# Substitutions in a minibinder against YqaI-like protein

The target is YqaI-like protein.

Target sequence: MAIDLEHPVVTAIRRYGYPDPEPEPFGDDFFGNEVYPGDTILVLDDEFFLKDELSEDAIAILEHFGAVEITAK

Starting binder sequence: NEAFRMADALLDQAFRELEQRPVPRRVRRDASNNLSVIRVALTARRSAGRPPTRDEVRFIQFLANAVIRALRAAS

Predicted starting complex, target first:
Amino acid sequence: MAIDLEHPVVTAIRRYGYPDPEPEPFGDDFFGNEVYPGDTILVLDDEFFLKDELSEDAIAILEHFGAVEITAK
Amino acid sequence: NEAFRMADALLDQAFRELEQRPVPRRVRRDASNNLSVIRVALTARRSAGRPPTRDEVRFIQFLANAVIRALRAAS
């Protein structure tokens, strides 16, 4: 994680003296990978996939069939 | 529909090759994941009541055959 004077992580550390609490997970993707807010996912129909865990071929299939890339909230 | 039948048949063959061939764990996981994604894509078309296009079937055939070749090479 890159740190600078205005980064939220740096501000929180100075205030409390230790790191921010762990974020709550967004959910588990189709393959069971935990997805957190800020992660990039591919969504097709009612399924979603953590992009970082997909092969190039799997990404190509999903996008060819109309998957939408979004940032998990 | 003929497009679904062709895609399903090839996907079934690829899963059979995956099940039968002794391959390293990483190869098995990658192949399984790719084939599973193809299945999700076909399920999405089936749920929409629209068969895959000729280009979509061609893409599936290319990738499923690539998976089969990789399984054969690694076993």
């Amino acid at each position: 994680m890159a740190i600078d004077l205005e980064h939220p992580v740096v501000t929180a550390i100075r205030r409390y003296g230790y790191p921010d609490p762990e974020p709550e997970p967004f959910g588990d993707d189709f393959f069971g990978n935990e997805v957190y807010p800020g992660d990039t996912i591919l969504v097709l129909d009612d399924e979603f996939f953590l992009k970082d865990e997909l092969s190039e071929d799997a990404i190509a299939i999903l996008e060819h069939f109309g998957a939408v890339e979004i940032t998990a909230k | 529909n003929e497009a679904f039948r062709m895609a399903d048949a090839l996907l079934d063959q690829a899963f059979r090759e995956l099940e039968q061939r002794p391959v390293p764990r990483r190869v098995r996981r990658d192949a399984s994941n790719n084939l599973s994604v193809i299945r999700v894509a076909l399920t999405a078309r089936r749920s929409a009541g629209r068969p895959p296009t000729r280009d979509e079937v061609r893409f599936i055939q290319f990738l499923a055959n690539a998976v089969i070749r990789a399984l054969r090479a690694a076993s």

All structures here are computed rather than measured, as is every verdict on whether a substitution strengthens, weakens or preserves binding.

## Phe59Leu

What happens when Phe59, in the binder's third helix, becomes leucine?

Prediction: The modelled interface improves, and this mutant becomes the template, the design on which further substitutions are made and judged. Phenylalanine lies against target Ala60, Ile61 and His64, whereas leucine keeps only His64. Elsewhere, binder Arg29 gains a salt bridge to target Glu53 and binder Glu56 meets His64, while binder Ser36 and Ile38 lose their contacts. The benefit may come from this wider adjustment.

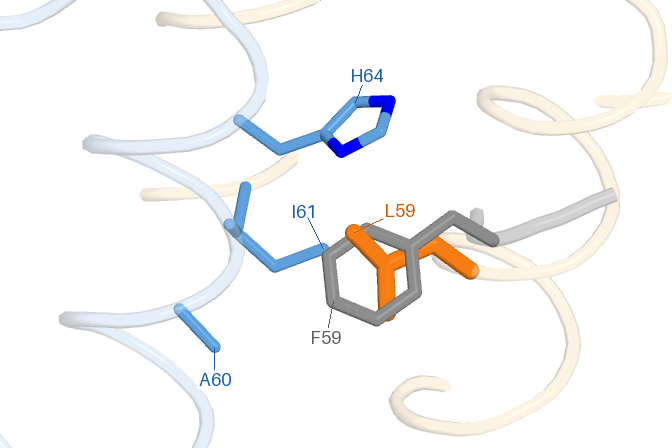
Phe59Leu, with the old side chain in gray, the new one in orange, and target Ala60, Ile61 and His64 in blue. Each close-up shows one of several predicted models, with close polar atoms joined by dashes; the discussion ignores those that don't recur across predictions.

## Val40Tyr

How does tyrosine fare in place of Val40, in the binder's second helix?

Prediction: The mutant is a far poorer predicted binder. Valine nestles against target Phe30, Glu47 and Phe49, and with tyrosine no reliable binding arrangement emerges. The long phenolic side chain probably overfills this space.

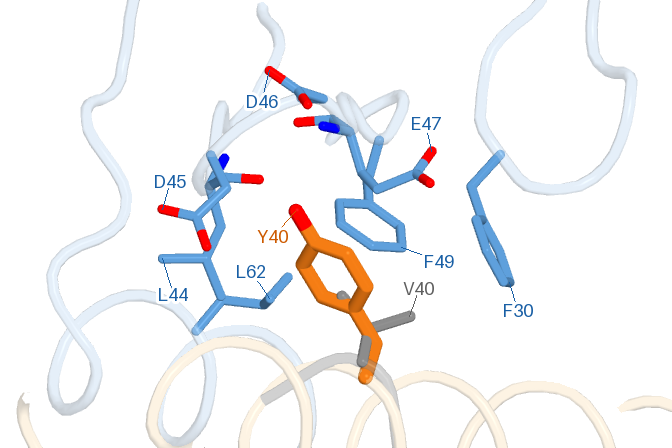
Val40Tyr laid onto the template's pose, near target Phe30, Glu47 and Phe49.

## Val40Ile + Glu56Phe + Ile60Tyr + Phe62Arg

What if isoleucine at 40 accompanies third-helix aromatics at 56 and 60 and arginine at 62?

Prediction: The modelled interface deteriorates sharply, and the binder's placement becomes uncertain. In the template, Glu56 and Ile60 both rest on target Phe65, while binder Phe62 only grazes target Asp57. The new rings may crowd Phe65, or isoleucine may fit badly beside target Phe30 and Phe49, but these effects cannot be separated.

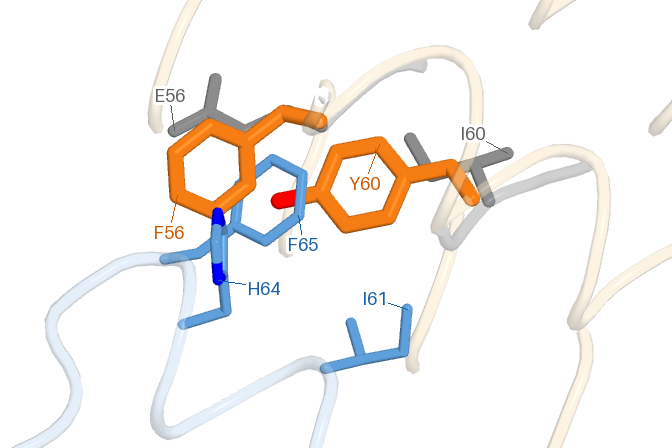
Glu56Phe + Ile60Tyr laid onto the template's pose, with target Ile61, His64 and Phe65.

## Ala41Trp + Glu56Ser + Leu59Gln

What follows from tryptophan at 41, serine at 56 and glutamine at 59?

Prediction: Together they are predicted to diminish binding greatly, leaving no dependable model of the complex. The replaced residues cover target His64 and Phe65. Tryptophan may be too large where alanine meets Phe65, and the other substitutions could weaken the packing around His64.

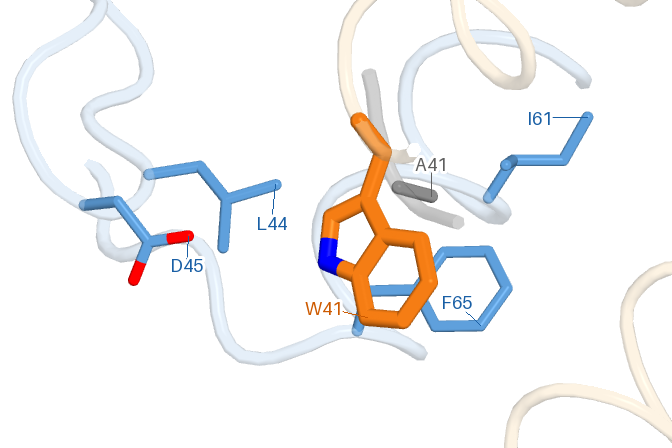
Ala41Trp with target Leu44, Asp45, Ile61 and Phe65.

## Asn33Gln + Ile38Leu + Thr43Arg

How do glutamine at 33, leucine at 38 and arginine at 43, all in the second helix, affect the design?

Prediction: This mutant is a better predicted binder and becomes the template. Asn33 touches only target Phe31. The longer glutamine also reaches target Leu54 and hydrogen-bonds to the backbone of Glu53 and Ser55. Positions 38 and 43 previously lack steady partners, but Leu38 now leans on target Ile61 and Arg43 forms a salt bridge with target Glu47. Any of these gains could help offset some packing lost elsewhere.

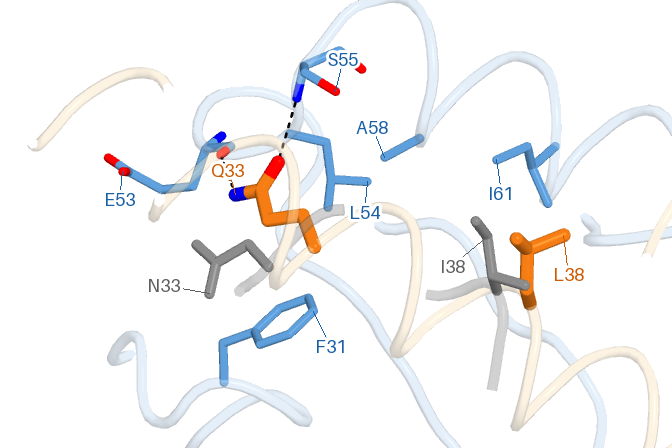
Asn33Gln + Ile38Leu with target Phe31, Glu53, Leu54, Ser55 and Ile61.

## Asn34Asp + Ala41Ile + Arg45Val

What comes of aspartate at 34, with isoleucine at 41 and valine at 45?

Prediction: The result is far inferior by the score and cannot be placed confidently on the target. Binder Asn34 hydrogen-bonds to target Ser55 and the Ala58 backbone, while binder Ala41 and Arg45 meet target Phe65. Aspartate lacks the amide's hydrogen-bond donor and brings negative charge near target Asp57, a plausible cost, though the other substitutions may contribute.

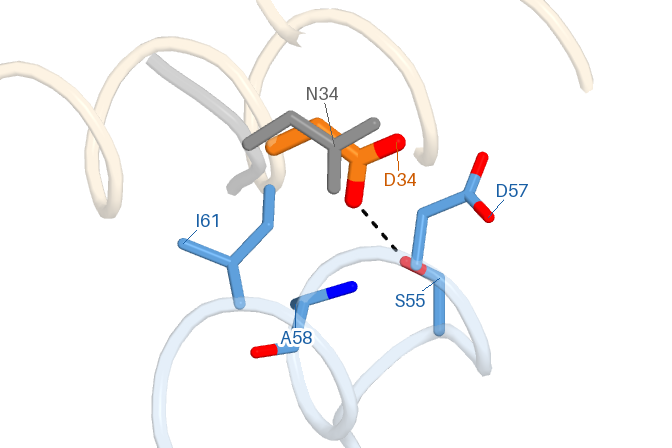
Asn34Asp with target Ser55, Asp57, Ala58 and Ile61.

## Gln33Asn + Ser36Leu + Arg45Tyr + Leu59Tyr

Where does asparagine at 33, combined with leucine at 36 and tyrosines at 45 and 59, leave the binder?

Prediction: Expected binding falls steeply, and no convincing complex forms. Asparagine is probably too short for the backbone bonds of Gln33. The mutant also adds bulk facing target Phe30 and Phe31 and puts rings by target Phe65, so the cause remains open.

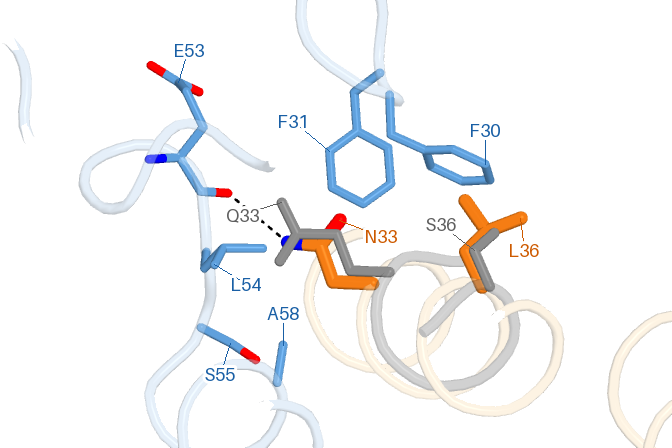
Gln33Asn + Ser36Leu with target Phe30, Phe31, Glu53 and Ser55.

## Arg29Val + Gln33Leu + Leu38Val + Leu59Tyr

What if positions 29 and 33 turn aliphatic, with valine at 38 and tyrosine at 59?

Prediction: The modelled interface deteriorates greatly. Leu33 still touches target Phe31 and Leu54, but its side chain cannot hydrogen-bond. Val29 loses target Glu53 and Val38 loses target Ile61, although Tyr59 now reaches Ile61. The missing polar contacts are a likely contributor.

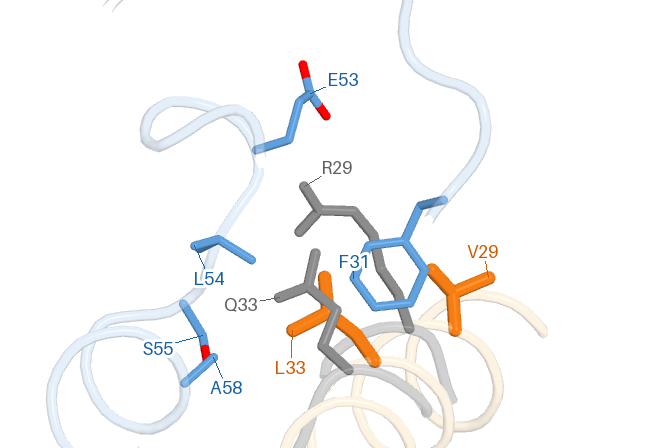
Arg29Val + Gln33Leu with target Phe31, Glu53, Leu54 and Ser55.

## Gln33Arg

How does arginine compare with glutamine at binder position 33?

Prediction: It makes a much poorer predicted binder. Arginine keeps target Phe31 and the Glu53 backbone bond, and adds a salt bridge to Glu53. However, it gives up target Leu54 and Ser55, and binder Arg29 and Asn34 lose their bonds to the target backbone. The added charge pair apparently cannot replace that network.

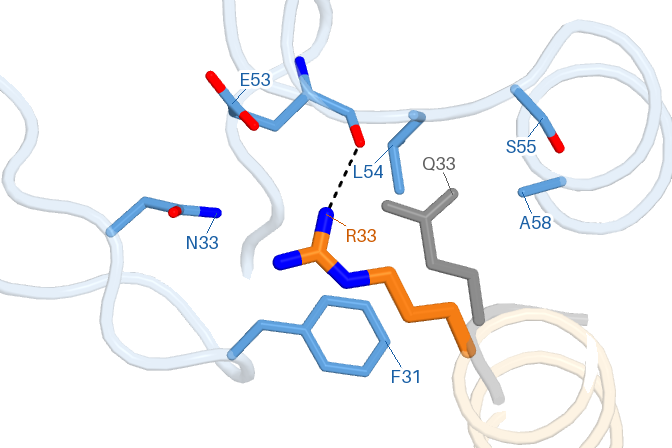
Gln33Arg with target Phe31, Glu53, Leu54 and Ser55.

## Leu38Asn

What does asparagine do in place of binder Leu38?

Prediction: It is predicted to diminish binding severely, and the binding mode is unresolved. Leucine lies against target Ile61, whose hydrocarbon side chain offers an amide no hydrogen-bond partner, which may explain the loss.

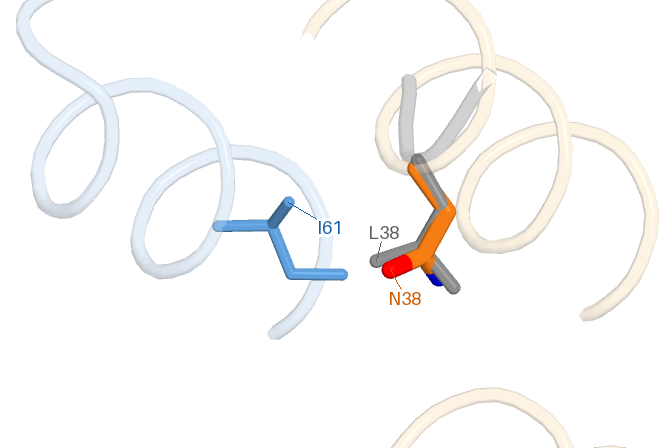
Leu38Asn laid onto the template's pose beside target Ile61.

## Asn34Tyr

What is the effect of tyrosine at binder position 34?

Prediction: By the score, this mutant is far inferior. The ring contacts target Asp57 and Ile61, but the hydrogen bonds to target Ser55 and Ala58 disappear. Even the distant salt bridge from binder Arg43 to target Glu47 is lost, suggesting that the helix sits differently.

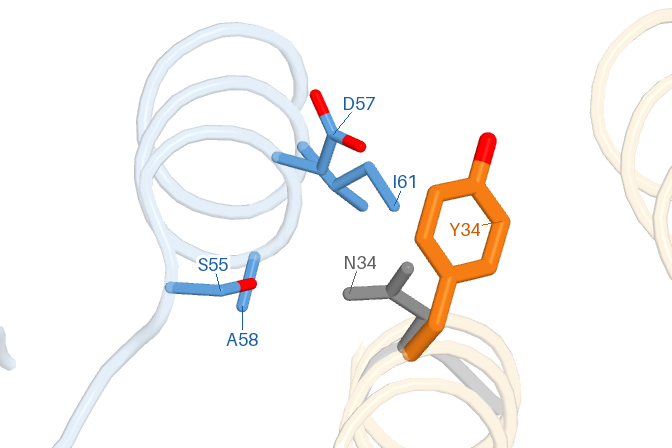
Asn34Tyr with target Ser55, Asp57, Ala58 and Ile61.

## Leu38Lys

How does the design respond to lysine at 38?

Prediction: Computed binding drops sharply, with no trustworthy placement of the binder. Despite its long carbon chain, lysine would put a charge where leucine meets target Ile61. As with asparagine, polarity seems unwelcome here.

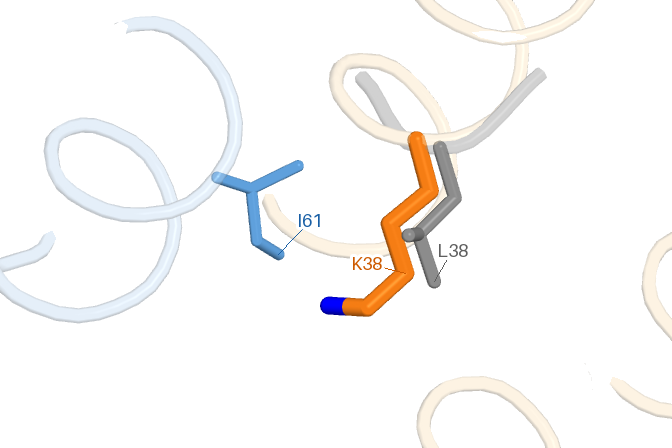
Leu38Lys laid onto the template's pose beside target Ile61.

## Arg29Asn + Gln33Ile + Ser36Val + Leu38Ala

What results from asparagine at 29, isoleucine at 33, valine at 36 and alanine at 38?

Prediction: The mutant is a poorer predicted binder. Asn29 loses target Glu53, Ile33 retains only target Phe31, and Ala38 hardly reaches target Ile61. Val36 preserves the contacts with target Phe30 and Phe31. New packing by binder Leu59 and Leu63 may cushion the losses.

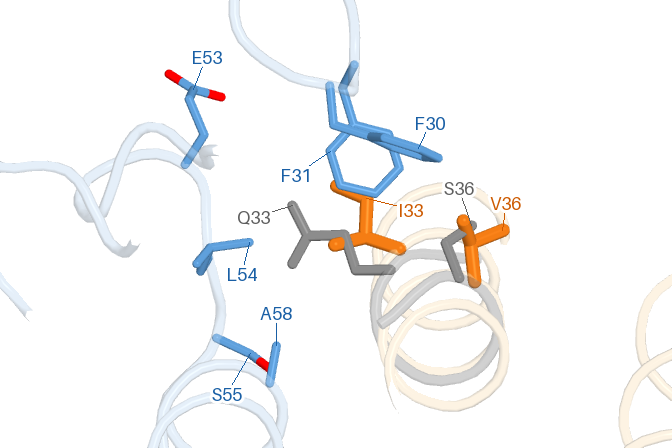
Gln33Ile + Ser36Val with target Phe30, Phe31, Glu53 and Ser55.

## Asn34Leu

What happens when binder Asn34 becomes leucine, of similar shape?

Prediction: The modelled interface deteriorates drastically, and no clear bound arrangement remains. Leucine's side chain cannot hydrogen-bond to target Ser55 or Ala58, which suggests that shape alone is insufficient.

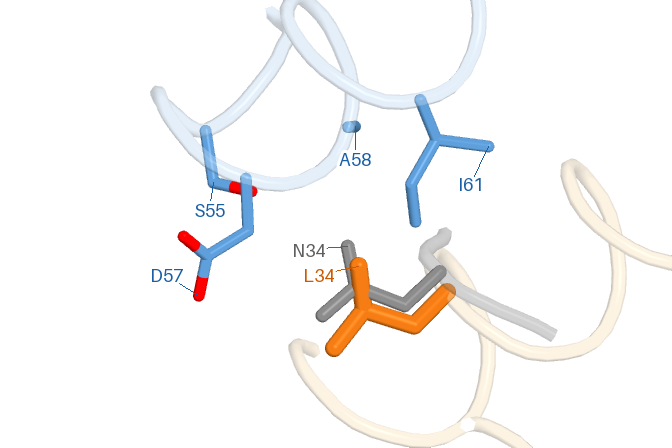
Asn34Leu with target Ser55, Asp57, Ala58 and Ile61.

## Gln33Trp

How does tryptophan perform at binder position 33?

Prediction: It is inferior by the score. The indole spreads over target Phe31, Glu53 and Leu54 without making glutamine's backbone bonds, and binder Arg29 loses its own bond to the Glu53 backbone. Broad packing seems to compensate only partly.

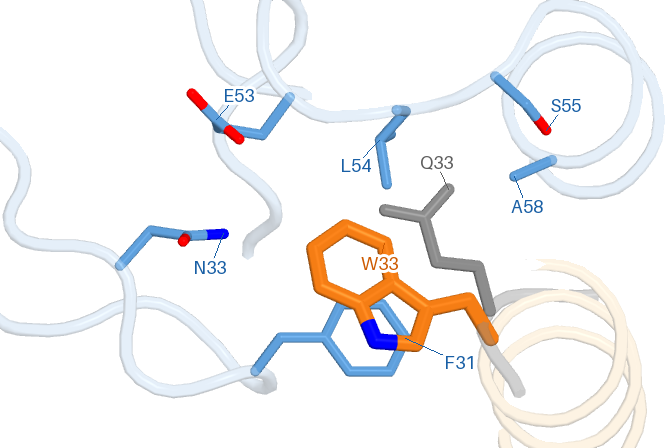
Gln33Trp with target Phe31, Glu53, Leu54 and Ser55.

## Asn34Ala

What about alanine in place of binder Asn34?

Prediction: This is a far poorer predicted binder, with no settled position on the target. Alanine is unlikely to clash, so the lost bonds to target Ser55 and Ala58 are the simplest explanation, consistent with the other mutants at 34.

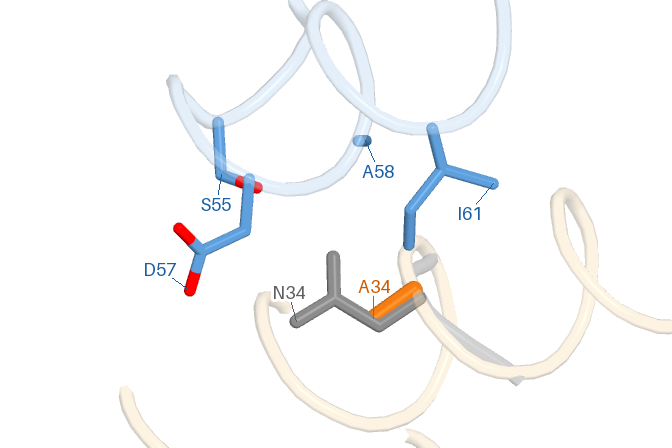
Asn34Ala laid onto the template's pose, with target Ser55, Asp57, Ala58 and Ile61.

## Ala31Ser + Ser36Arg + Arg45Val + Leu59Phe

What do serine at 31, arginine at 36, valine at 45 and phenylalanine at 59 do together?

Prediction: They are predicted to boost binding, and the mutant becomes the template. Arg36, like serine, lies against target Phe30 and Phe31, where its charged group could interact favorably with the rings. Val45 trades a hydrogen bond to the backbone of target Phe65 for packing on that residue. Phe59 adds target Ile61 to His64 and Phe65, while binder position 31 still has no steady partner. Binder Gln33 and Arg43 gain hydrogen bonds as well. No single substitution can take the credit, particularly as leucine outranks phenylalanine at 59 in the starting design.

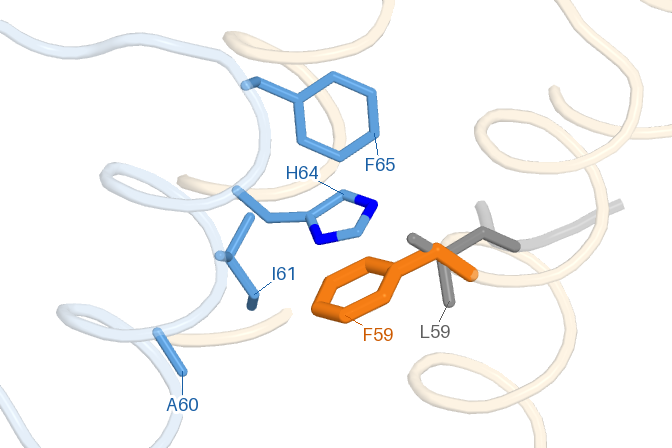
Leu59Phe with target Ala60, Ile61, His64 and Phe65.

## Ser47Arg

What changes when Ser47, late in the binder's second helix, becomes arginine?

Prediction: Modelled binding is essentially unchanged, so the template keeps serine. Ser47 only brushes target Asp45, whereas arginine forms salt bridges with target Asp45 and Asp46. The cost of desolvating and ordering a flexible side chain may cancel their benefit.

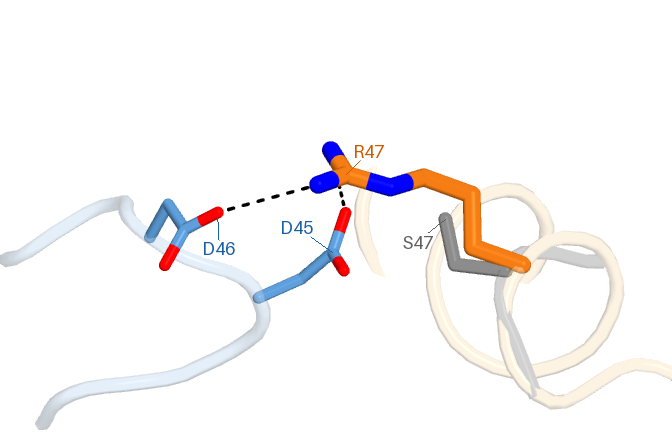
Ser47Arg with target Asp45 and Asp46.

## What does this target want from a binder?

The best design carries Ala31Ser + Asn33Gln + Ser36Arg + Ile38Leu + Thr43Arg + Arg45Val and is a far better predicted binder than the start.

Final sequence: NEAFRMADALLDQAFRELEQRPVPRRVRRDSSQNLRVLRVALRAVRSAGRPPTRDEVRFIQFLANAVIRALRAAS

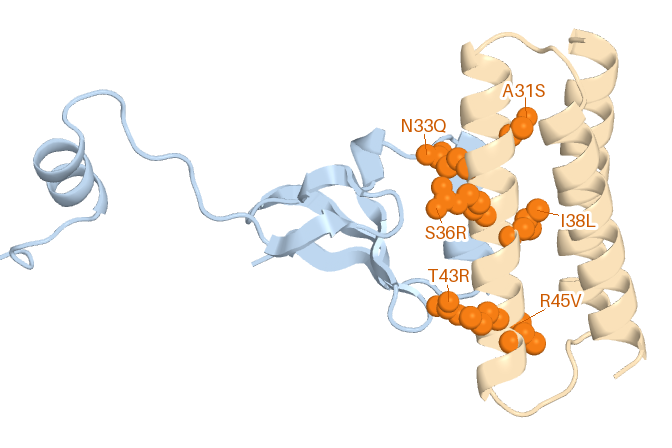
The final complex, with the target in pale blue, the binder in pale orange and side chains that differ from the start as orange spheres.

The predictions favor amides at binder positions 33 and 34, with glutamine bonding to target Glu53 and Ser55 and asparagine to Ser55 and Ala58. Arginines flank them in the best model, Arg29 pairing with target Glu53 and Arg43 with target Asp45 and Glu47, although neither is tested alone.

They also favor compact nonpolar side chains along the second helix. Binder Val37, never varied, sits among target Phe31, Phe49, Ala58, Ile61 and Leu62. Binder Leu38 covers target Ile61, and binder Val40 meets target Phe30 and Phe49. Binder Ala41 and Val45 join Phe59 and Ile60 of the third helix around target Phe65, with leucine also serving at 59.

The predictions argue against replacing either amide, putting polar or charged residues at 38, or placing a large ring at 40 and, less certainly, at 41, 56 or 60. An extra salt bridge is no guarantee of stronger predicted binding, especially when it displaces existing hydrogen bonds.